# Side-chain changes in a minibinder against acyl carrier protein

The target was acyl carrier protein from Acidobacteriota.

Target sequence: METCVADDLTQDVIAVIAREQRLPADSISPDATFEELKIDSLDGVNIVFALEEKYNLTIPDEVAREMKSVRQVVDALRKQLSTPSPSPSPASA

Starting binder: NNNKEEEEEEEEEEEEEEEDEGLSDEEIKEILDDEYMYVMRVIKRRAKRGEYSEERYARIIRKIRRFRRAYKRGNVRKARRWMRRIMRLV

Predicted starting complex, target first:
């Protein structure tokens, strides 16, 4: 259904942030920092939870603490979604 | 002149400073950030399981709103007191 490329992930993240901050999605740049958007640490936690529920994943606390921009959120989610969970085919020995 | 009828509040400011465990505001804020993530996960899980009465849930939510208000105003010591009350209810 949602077969669009990774750009849809960016739009999904922006939509979640817009919903949590009550901002128009068009006003949120993909390069915006949380500081520019006036997103404090509590708002960041709420955003992380919304993303974990939407994508059915867990964001490590260390990663969540370092999310300070829209781009950083997208990059972290992209890694989780393009790198499968520990599976029976690890390259390392 | 005239009557600043609010001078009774000065004594409470000194007591608030003594209640800290010697932590800086930055250290308190870092603790509160972690505790907020924790309590919100607990509340979500227990609410889904129907473990809160309506009265208890409303009491917790009201305290969370007070916590957030104090936190956003920069009063981390007051926010910490609200968080301690929340932790006992979740």
């Amino acid at each position: 259904m949602e077969t669009c490329v990774a750009d849809d992930l960016t739009q999904d993240v922006i939509a979640v942030i817009a919903r949590e901050q009550r901002l128009p999605a068009d006003s949120i740049s993909p390069d915006a920092t949380f500081e520019e958007l006036k997103i404090d640490s509590l708002d960041g936690v709420n955003i992380v939870f919304a993303l974990e529920e939407k994508y059915n994943l867990t964001i490590p606390d260390e990663v969540a603490r370092e999310m300070k921009s829209v781009r950083q959120v997208v990059d972290a989610l992209r890694k989780q979604l393009s790198t499968p969970s520990p599976s029976p085919s690890p390259a390392s020995a | 002149n005239n009557n600043k009828e609010e001078e009774e509040e000065e004594e409470e400011e000194e007591e608030e400073e003594e209640e800290d465990e010697g932590l800086s505001d930055e250290e308190i804020k870092e603790i509160l950030d972690d505790e907020y993530m924790y309590v919100m996960r607990v509340i979500k899980r227990r609410a889904k399981r129907g473990e809160y009465s309506e009265e208890r849930y409303a009491r917790i939510i009201r305290k969370i709103r007070r916590f957030r208000r104090a936190y956003k105003r920069g009063n981390v010591r007051k926010a910490r007191r609200w968080m301690r009350r929340i932790m006992r209810l979740v």

All structures and outcomes here were computed rather than measured, so read every effect on binding as a prediction.

## Arginine 41 to histidine

In the starting design, the first parent, binder Arg41 lay against target Phe49 and formed a salt bridge with target Glu52. Predicted affinity decreased sharply. The mutant could not be placed reliably, probably because histidine is too short and too weakly charged to replace arginine here.

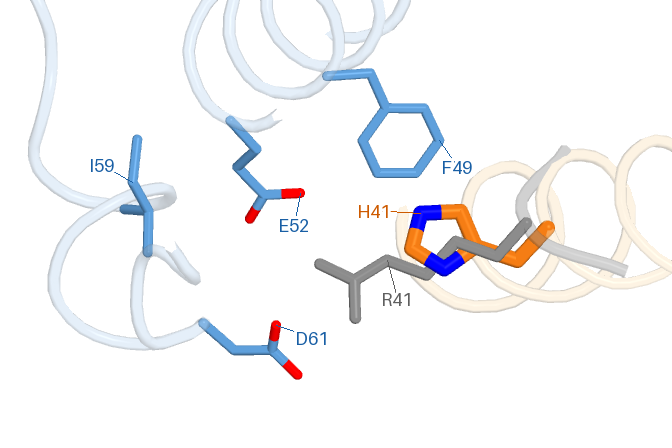
Arginine 41 to histidine on the parent's pose, with the old side chain gray, the new one orange, and target Phe49, Glu52, Ile59 and Asp61 blue. The close-ups each come from a single predicted structure, whose polar contacts are dashed; the text goes by what most predictions agree on, which may be fewer bonds.

## Tyrosine 36 to histidine, lysine 48 to glutamine, arginine 68 to lysine, tyrosine 71 to aspartate

Binder Tyr36, Arg68 and Tyr71 shared target Leu42, Tyr36 also reaching Val45 and Asn46, and Arg68 reaching Asp43. Binder Lys48 had no lasting contact. The mutant was about level by the score, and the parent stayed. The binder sat differently, with Lys68 against target Val45 and Phe49 and hydrogen-bonded to Asn46, and the other new residues disengaged. The tie therefore said little about the original arrangement.

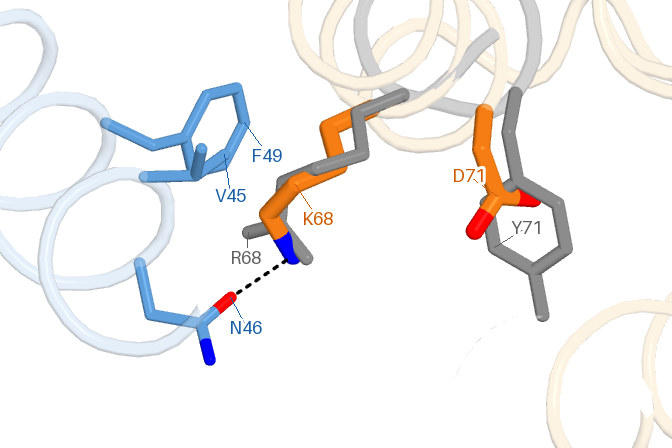
Arginine 68 to lysine and tyrosine 71 to aspartate, with the parent overlaid on the mutant's pose, near target Val45, Asn46 and Phe49.

## Tyrosine 36 to phenylalanine, arginine 41 to lysine, lysine 44 to glutamine, arginine 68 to threonine

Binder Tyr36 hydrogen-bonded to target Asn46, while Arg41, Lys44 and Arg68 paired with target Glu52, Glu53 and Asp43, respectively. This was a far poorer predicted binder, with no dependable placement. Removing a hydroxyl and positive charges together plausibly left too little to orient it.

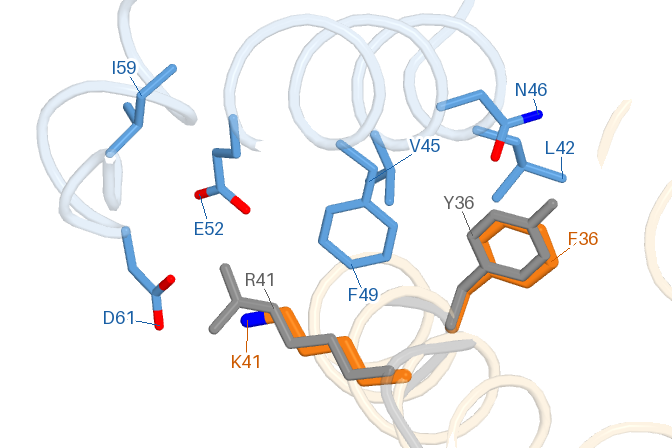
Arginine 41 to lysine and tyrosine 36 to phenylalanine on the parent's pose, near target Asn46, Phe49 and Glu52.

## Aspartate 34 to valine, arginine 41 to isoleucine, lysine 44 to glutamate, tyrosine 71 to glutamate

Binder Asp34, Arg41 and Lys44 formed salt bridges with target Arg65, Glu52 and Glu53, and Tyr71 covered target Leu42. The mutant was inferior by the score, and its position was uncertain. The acidic target surface may have repelled the new glutamates.

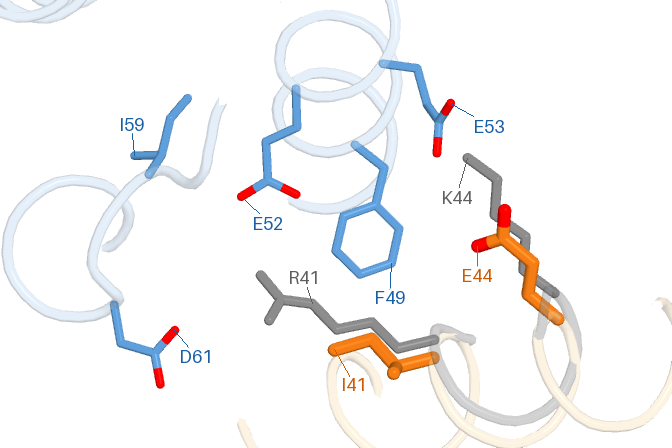
Arginine 41 to isoleucine and lysine 44 to glutamate on the parent's pose, near target Phe49, Glu52 and Glu53.

## Aspartate 34 to tyrosine, methionine 37 to isoleucine, phenylalanine 67 to valine, lysine 72 to arginine

Binder Asp34 paired with target Arg65, and Lys72 with target Asp40 and Asp43. Binder Met37 touched target Val45, Phe49 and Asp61, and Phe67 touched target Leu42. Predicted affinity increased, and this mutant became the parent.

Tyr34 now lay against Arg65, and Ile37 against Val45 and Asp61. Val67 only grazed Leu42, and Arg72 kept just the Asp43 bridge. Binder Tyr36 and Tyr71 gained packing against target Asn46 and Asp40, respectively, while Arg68 left Leu42. An aromatic ring beside arginine or the more rigid isoleucine may have helped, but no change was isolated.

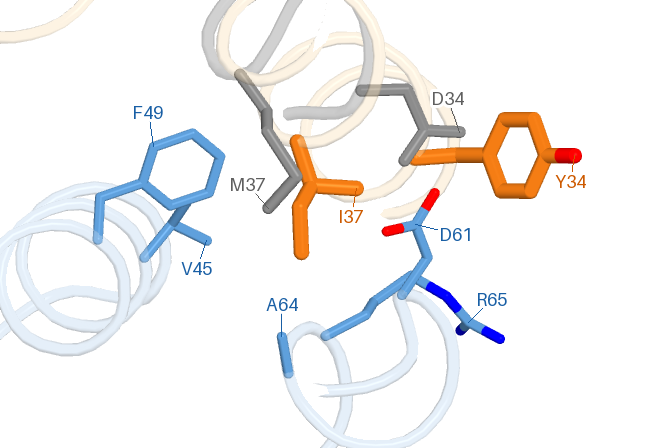
Methionine 37 to isoleucine and aspartate 34 to tyrosine, near target Val45, Asp61 and Arg65.

## Tyrosine 36 to histidine

Binder Tyr36 rested on target Leu42, Val45 and Asn46, hydrogen-bonding to the last. The mutant was a much poorer predicted binder and had no reliable placement. Histidine, smaller and more polar, probably could not cover this patch. The earlier mutant that tolerated it had other changes and sat differently.

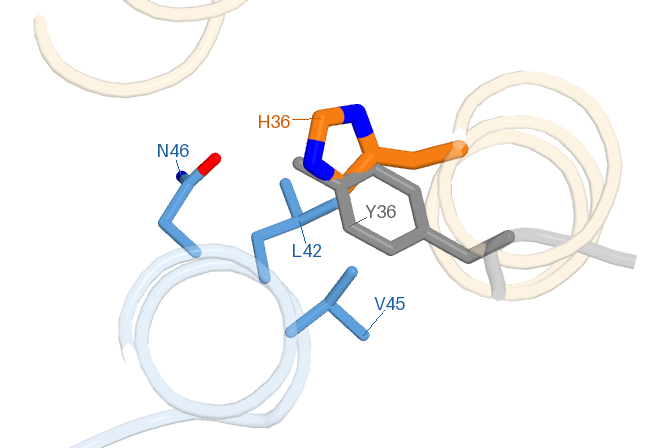
Tyrosine 36 to histidine, near target Leu42, Val45 and Asn46.

## Lysine 44 to arginine

In this parent, binder Lys44 touched target Phe49 and paired with Glu52. The mutant was superior by the score and was carried forward. Arg44 had the same partners, so the contacts alone did not explain the gain, though its flat guanidinium group may fit better beside an aromatic ring.

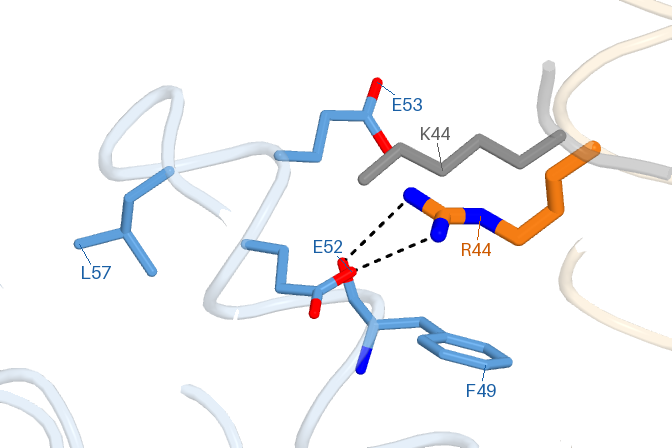
Lysine 44 to arginine, near target Phe49, Glu52 and Glu53.

## Tyrosine 36 to histidine, isoleucine 37 to methionine, valine 67 to isoleucine, arginine 68 to phenylalanine

Binder Tyr36 covered target Leu42, Val45 and Asn46, and Ile37 met target Val45, Asp61 and Arg65. Binder Val67 grazed Leu42, and Arg68 paired with target Asp43. Predicted affinity decreased steeply, and no trustworthy complex emerged. His36 could have been enough, given its effect alone.

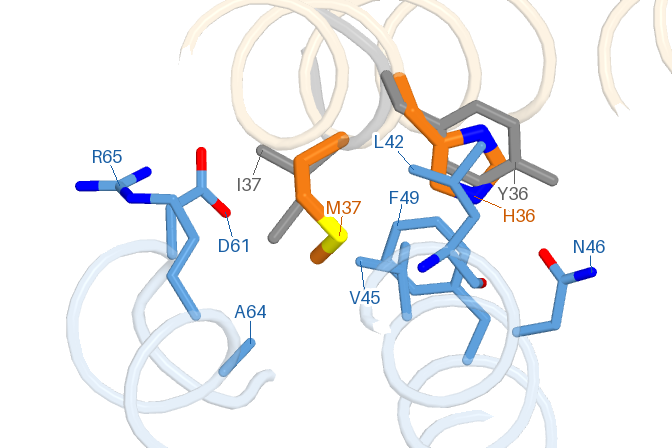
Tyrosine 36 to histidine and isoleucine 37 to methionine on the parent's pose, near target Leu42, Val45 and Asp61.

## Lysine 29 to glutamate, tyrosine 71 to phenylalanine

Binder Lys29 had no regular partner, while Tyr71 lay against target Asp40 and Leu42. The mutant was far inferior by the score. Yet Phe71 kept those contacts, Glu29 stayed free, and binder Asp33 gained a hydrogen bond to target Ser41. The contacts did not explain the loss. The missing hydroxyl or the added negative charge might.

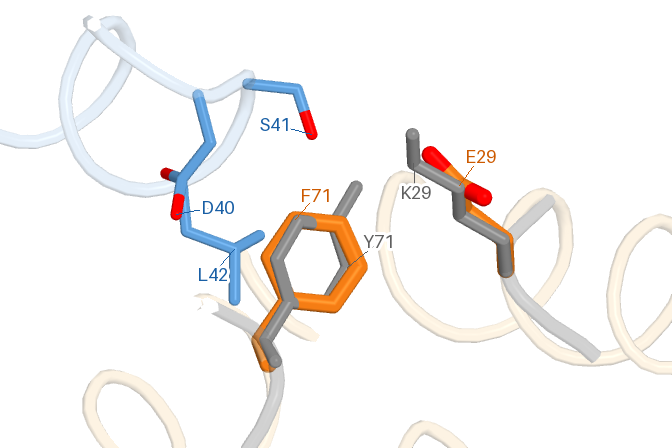
Tyrosine 71 to phenylalanine and lysine 29 to glutamate, near target Asp40, Ser41 and Leu42.

## Aspartate 33 to asparagine, tyrosine 34 to aspartate, arginine 68 to serine, tyrosine 71 to alanine

Binder Asp33 only brushed the target. Tyr34 met target Arg65, Arg68 paired with target Asp43, and Tyr71 covered target Asp40 and Leu42. The result was a far poorer predicted binder whose position was unresolved. Serine and alanine were probably too small to maintain the third helix's contacts.

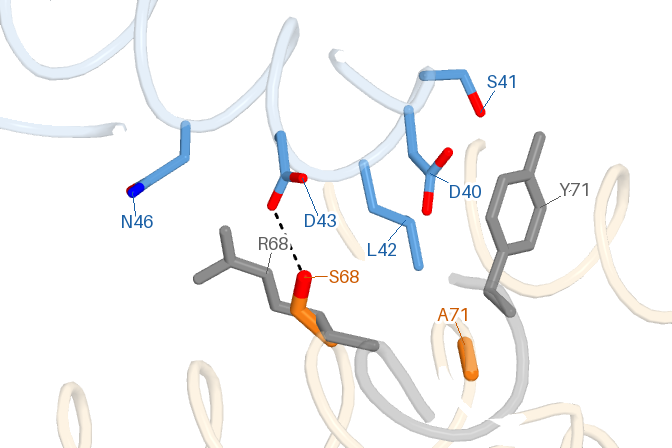
Arginine 68 to serine and tyrosine 71 to alanine, near target Asp40, Leu42 and Asp43.

## Aspartate 33 to phenylalanine, arginine 72 to lysine

Binder Asp33 made glancing contact with target Ser41, Leu42 and Arg65, as Arg72 did with target Asp40 and Asp43. This was a better predicted binder and became the parent.

Phe33 settled against target Val45, Ala64 and Arg65. The restored Lys72 formed salt bridges with Asp40 and Asp43 and hydrogen-bonded to the backbone of target Lys38. Target Arg65 gained a salt bridge with binder Glu30 and lost contact with Ile37. Burying a ring on a largely nonpolar patch and improving the charge pairing could each have contributed.

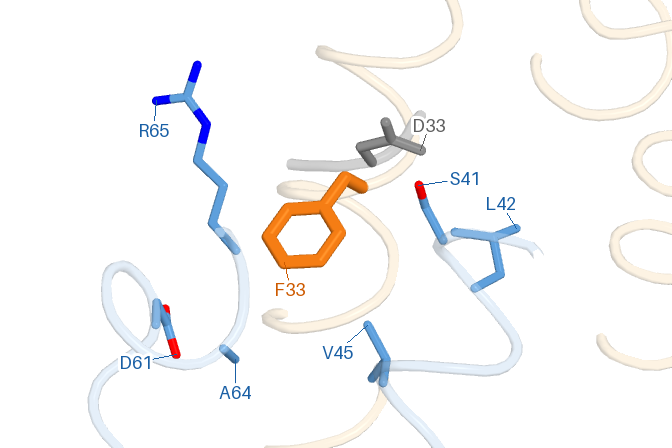
Aspartate 33 to phenylalanine, near target Val45, Ala64 and Arg65.

## Glutamate 30 to aspartate, phenylalanine 33 to methionine, tyrosine 36 to phenylalanine, isoleucine 37 to leucine

Binder Glu30 paired with target Arg65. Binder Phe33, Tyr36 and Ile37 surrounded target Val45, with Tyr36 hydrogen-bonded to Asn46. Predicted affinity decreased greatly. The shorter Asp30 scarcely reached Arg65, Met33 touched target Ser41 instead of Ala64, and Leu37 added contact with Arg65. Phe36 kept its packing but lacked the hydrogen bond. Small losses from these conservative changes may have added up.

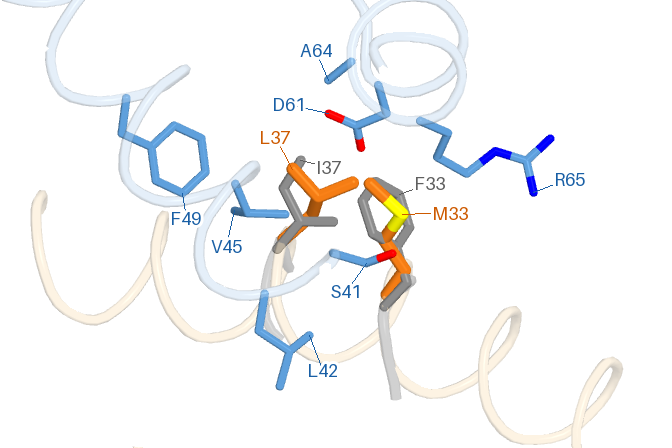
Phenylalanine 33 to methionine and isoleucine 37 to leucine, near target Val45, Phe49 and Arg65.

## Glutamate 7 to alanine, lysine 29 to glutamate

Neither binder residue consistently touched the target. The mutant was a poorer predicted binder. Ala7 stayed clear, Glu29 grazed target Ser41, and binder Tyr34 picked up target Asp61. However, binder Glu30 lost target Arg65, and Tyr36 lost target Asn46. Both mutants carrying Glu29 fared badly, suggesting that negative charge here unsettles the interface, though it was never tested alone.

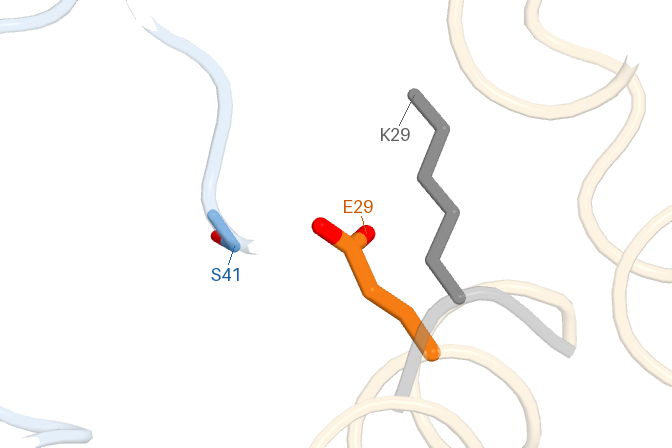
Lysine 29 to glutamate, near target Ser41.

## Isoleucine 31 to valine, leucine 32 to threonine

Binder Ile31 had no stable target contact, and Leu32 skimmed target Leu42. Predicted affinity decreased. Thr32 sat more fully against Leu42 and binder Phe33 gained target Ser41, so the contacts gave no explanation. Smaller, beta-branched side chains may have supported the binder's helix less well.

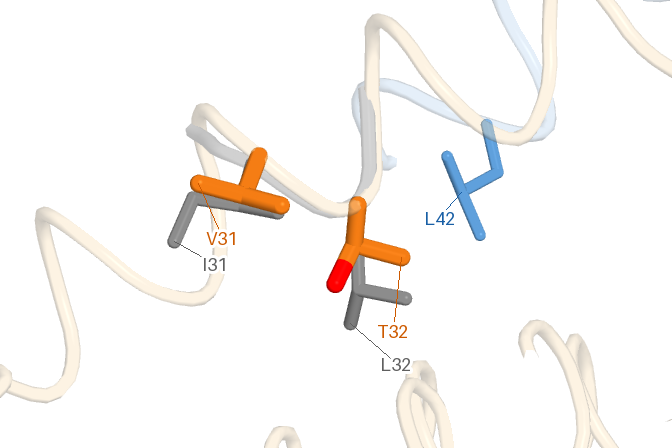
Leucine 32 to threonine and isoleucine 31 to valine, with target Leu42.

## Tyrosine 36 to histidine, arginine 41 to alanine, arginine 44 to alanine, lysine 72 to arginine

Binder Tyr36 held target Asn46, and Lys72 held target Lys38, Asp40 and Asp43. Both binder arginines lay on target Phe49, with Arg41 also bonding to Glu52, Asp61 and the Ile59 backbone. By the score, the mutant was greatly inferior. It found no clear placement, plausibly because the alanines uncovered Phe49 and removed salt bridges, compounding the effect of His36.

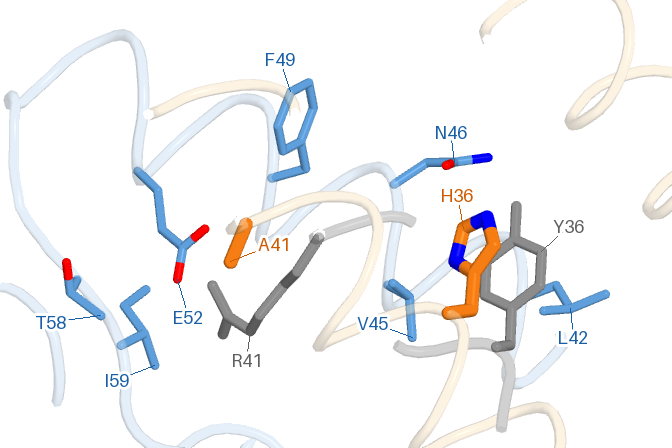
Tyrosine 36 to histidine and arginine 41 to alanine, near target Asn46, Phe49 and Glu52.

## Phenylalanine 33 to methionine, tyrosine 34 to threonine, tyrosine 36 to asparagine, arginine 41 to glutamine

These binder rings spanned target Leu42, Val45, Asn46, Ala64 and Arg65, while Arg41 bridged target Glu52 and Asp61. Predicted affinity decreased sharply, leaving the complex ill-defined. The combined loss of aromatic surface and positive charge was the likely cause.

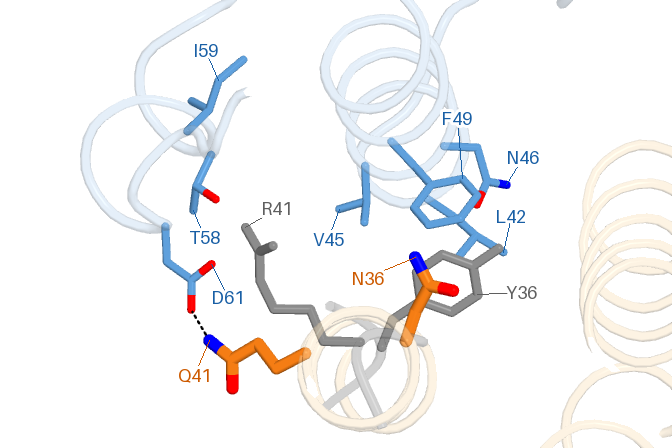
Arginine 41 to glutamine and tyrosine 36 to asparagine, near target Asn46, Phe49 and Asp61.

## Valine 67 to threonine

Binder Val67 made only faint contact with target Leu42. Predicted affinity was essentially unchanged, and the parent kept valine. Thr67 touched Leu42 just as lightly, so this edge position apparently tolerated a polar residue of similar shape.

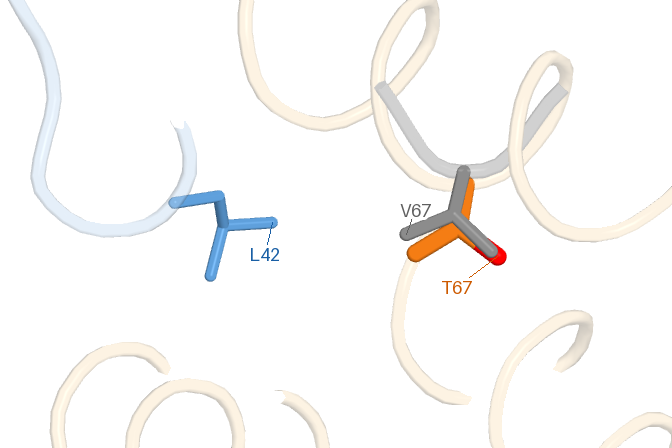
Valine 67 to threonine, near target Leu42.

## Phenylalanine 33 to methionine, isoleucine 37 to alanine, arginine 41 to glutamate, arginine 68 to histidine

Binder Phe33 and Ile37 shared target Val45, Arg41 paired with target Glu52 and Asp61, and Arg68 met target Leu42 and Asp43. This was a much poorer predicted binder. It shifted to put His68 on target Val45 and Phe49, leaving the other new residues without stable partners. Lost packing and repulsion of Glu41 probably disfavored the original arrangement.

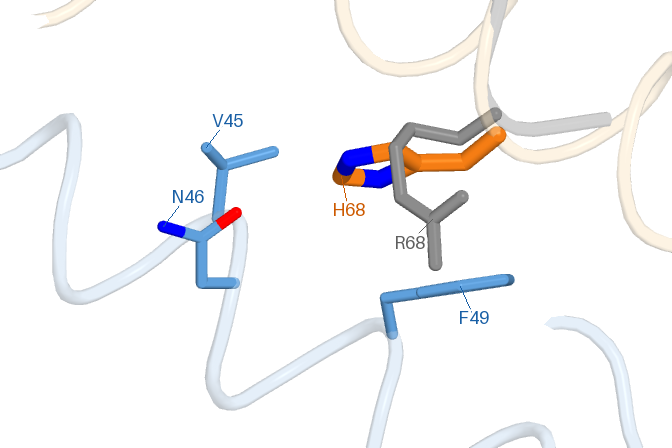
Arginine 68 to histidine, with the parent overlaid on the mutant's pose, near target Val45, Asn46 and Phe49.

## Tyrosine 34 to phenylalanine, arginine 44 to methionine, arginine 68 to leucine, tyrosine 71 to alanine

Binder Tyr34 hydrogen-bonded to target Arg65, and Arg44 rested on target Phe49. Binder Arg68 and Tyr71 together covered target Asp40, Leu42 and Asp43. The mutant was far inferior by the score and could not be positioned with confidence. Nonpolar replacements presumably could not supply the lost hydrogen bonding and charge pairing.

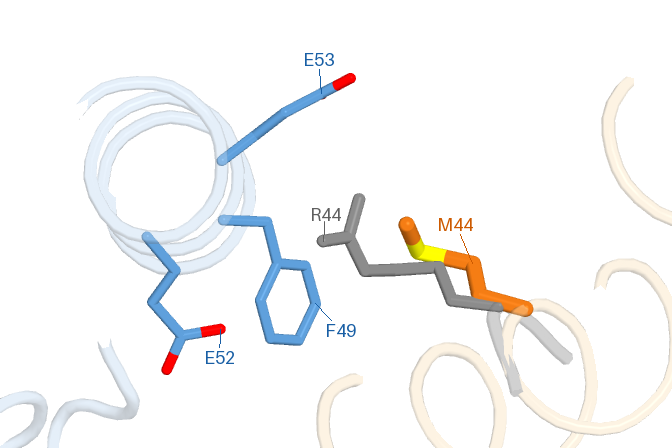
Arginine 44 to methionine on the parent's pose, near target Phe49, Glu52 and Glu53.

## The final design and what the target wants

The best design came from changing aspartate 33 to phenylalanine and arginine 72 back to lysine, on top of Tyr34, Ile37, Arg44 and Val67. It was a far better predicted binder than the start, with a confidently modeled interface.

Final binder: NNNKEEEEEEEEEEEEEEEDEGLSDEEIKEILFYEYIYVMRVIRRRAKRGEYSEERYARIIRKIRRVRRAYKRGNVRKARRWMRRIMRLV

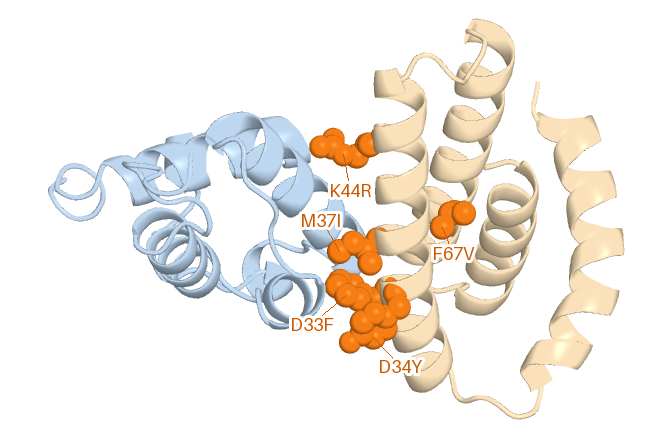
The final complex, with the target pale blue, the binder pale orange, and side chains that differ from the start as orange spheres.

On the binder's second helix, the predictions favored Phe33, Tyr36 and Ile37 around target Val45, with Tyr36 also covering target Leu42 and hydrogen-bonding to Asn46. Binder Met40, Arg41 and Arg44 covered target Phe49, and the long, positive Arg41 also reached target Glu52, Asp61 and the Ile59 backbone. Binder Glu30 and Tyr34 offered target Arg65 an opposite charge and a hydrogen-bonding ring. On the third helix, the predictions favored Tyr71 against target Asp40 and Leu42, with positive Arg68 and Lys72 facing the Asp40 and Asp43 patch.

The evidence was most direct for binder Tyr36, Arg41 and Arg44, each tested by a single change, while position 67 accepted valine or threonine. The other preferences rested on contacts or grouped changes. The predictions argued against shrinking the interface aromatics, removing the arginines, or adding negative charge at binder positions 29, 41 or 44. They also favored keeping the hydroxyls of Tyr36 and Tyr71, since every mutant with phenylalanine at either position was a far poorer predicted binder.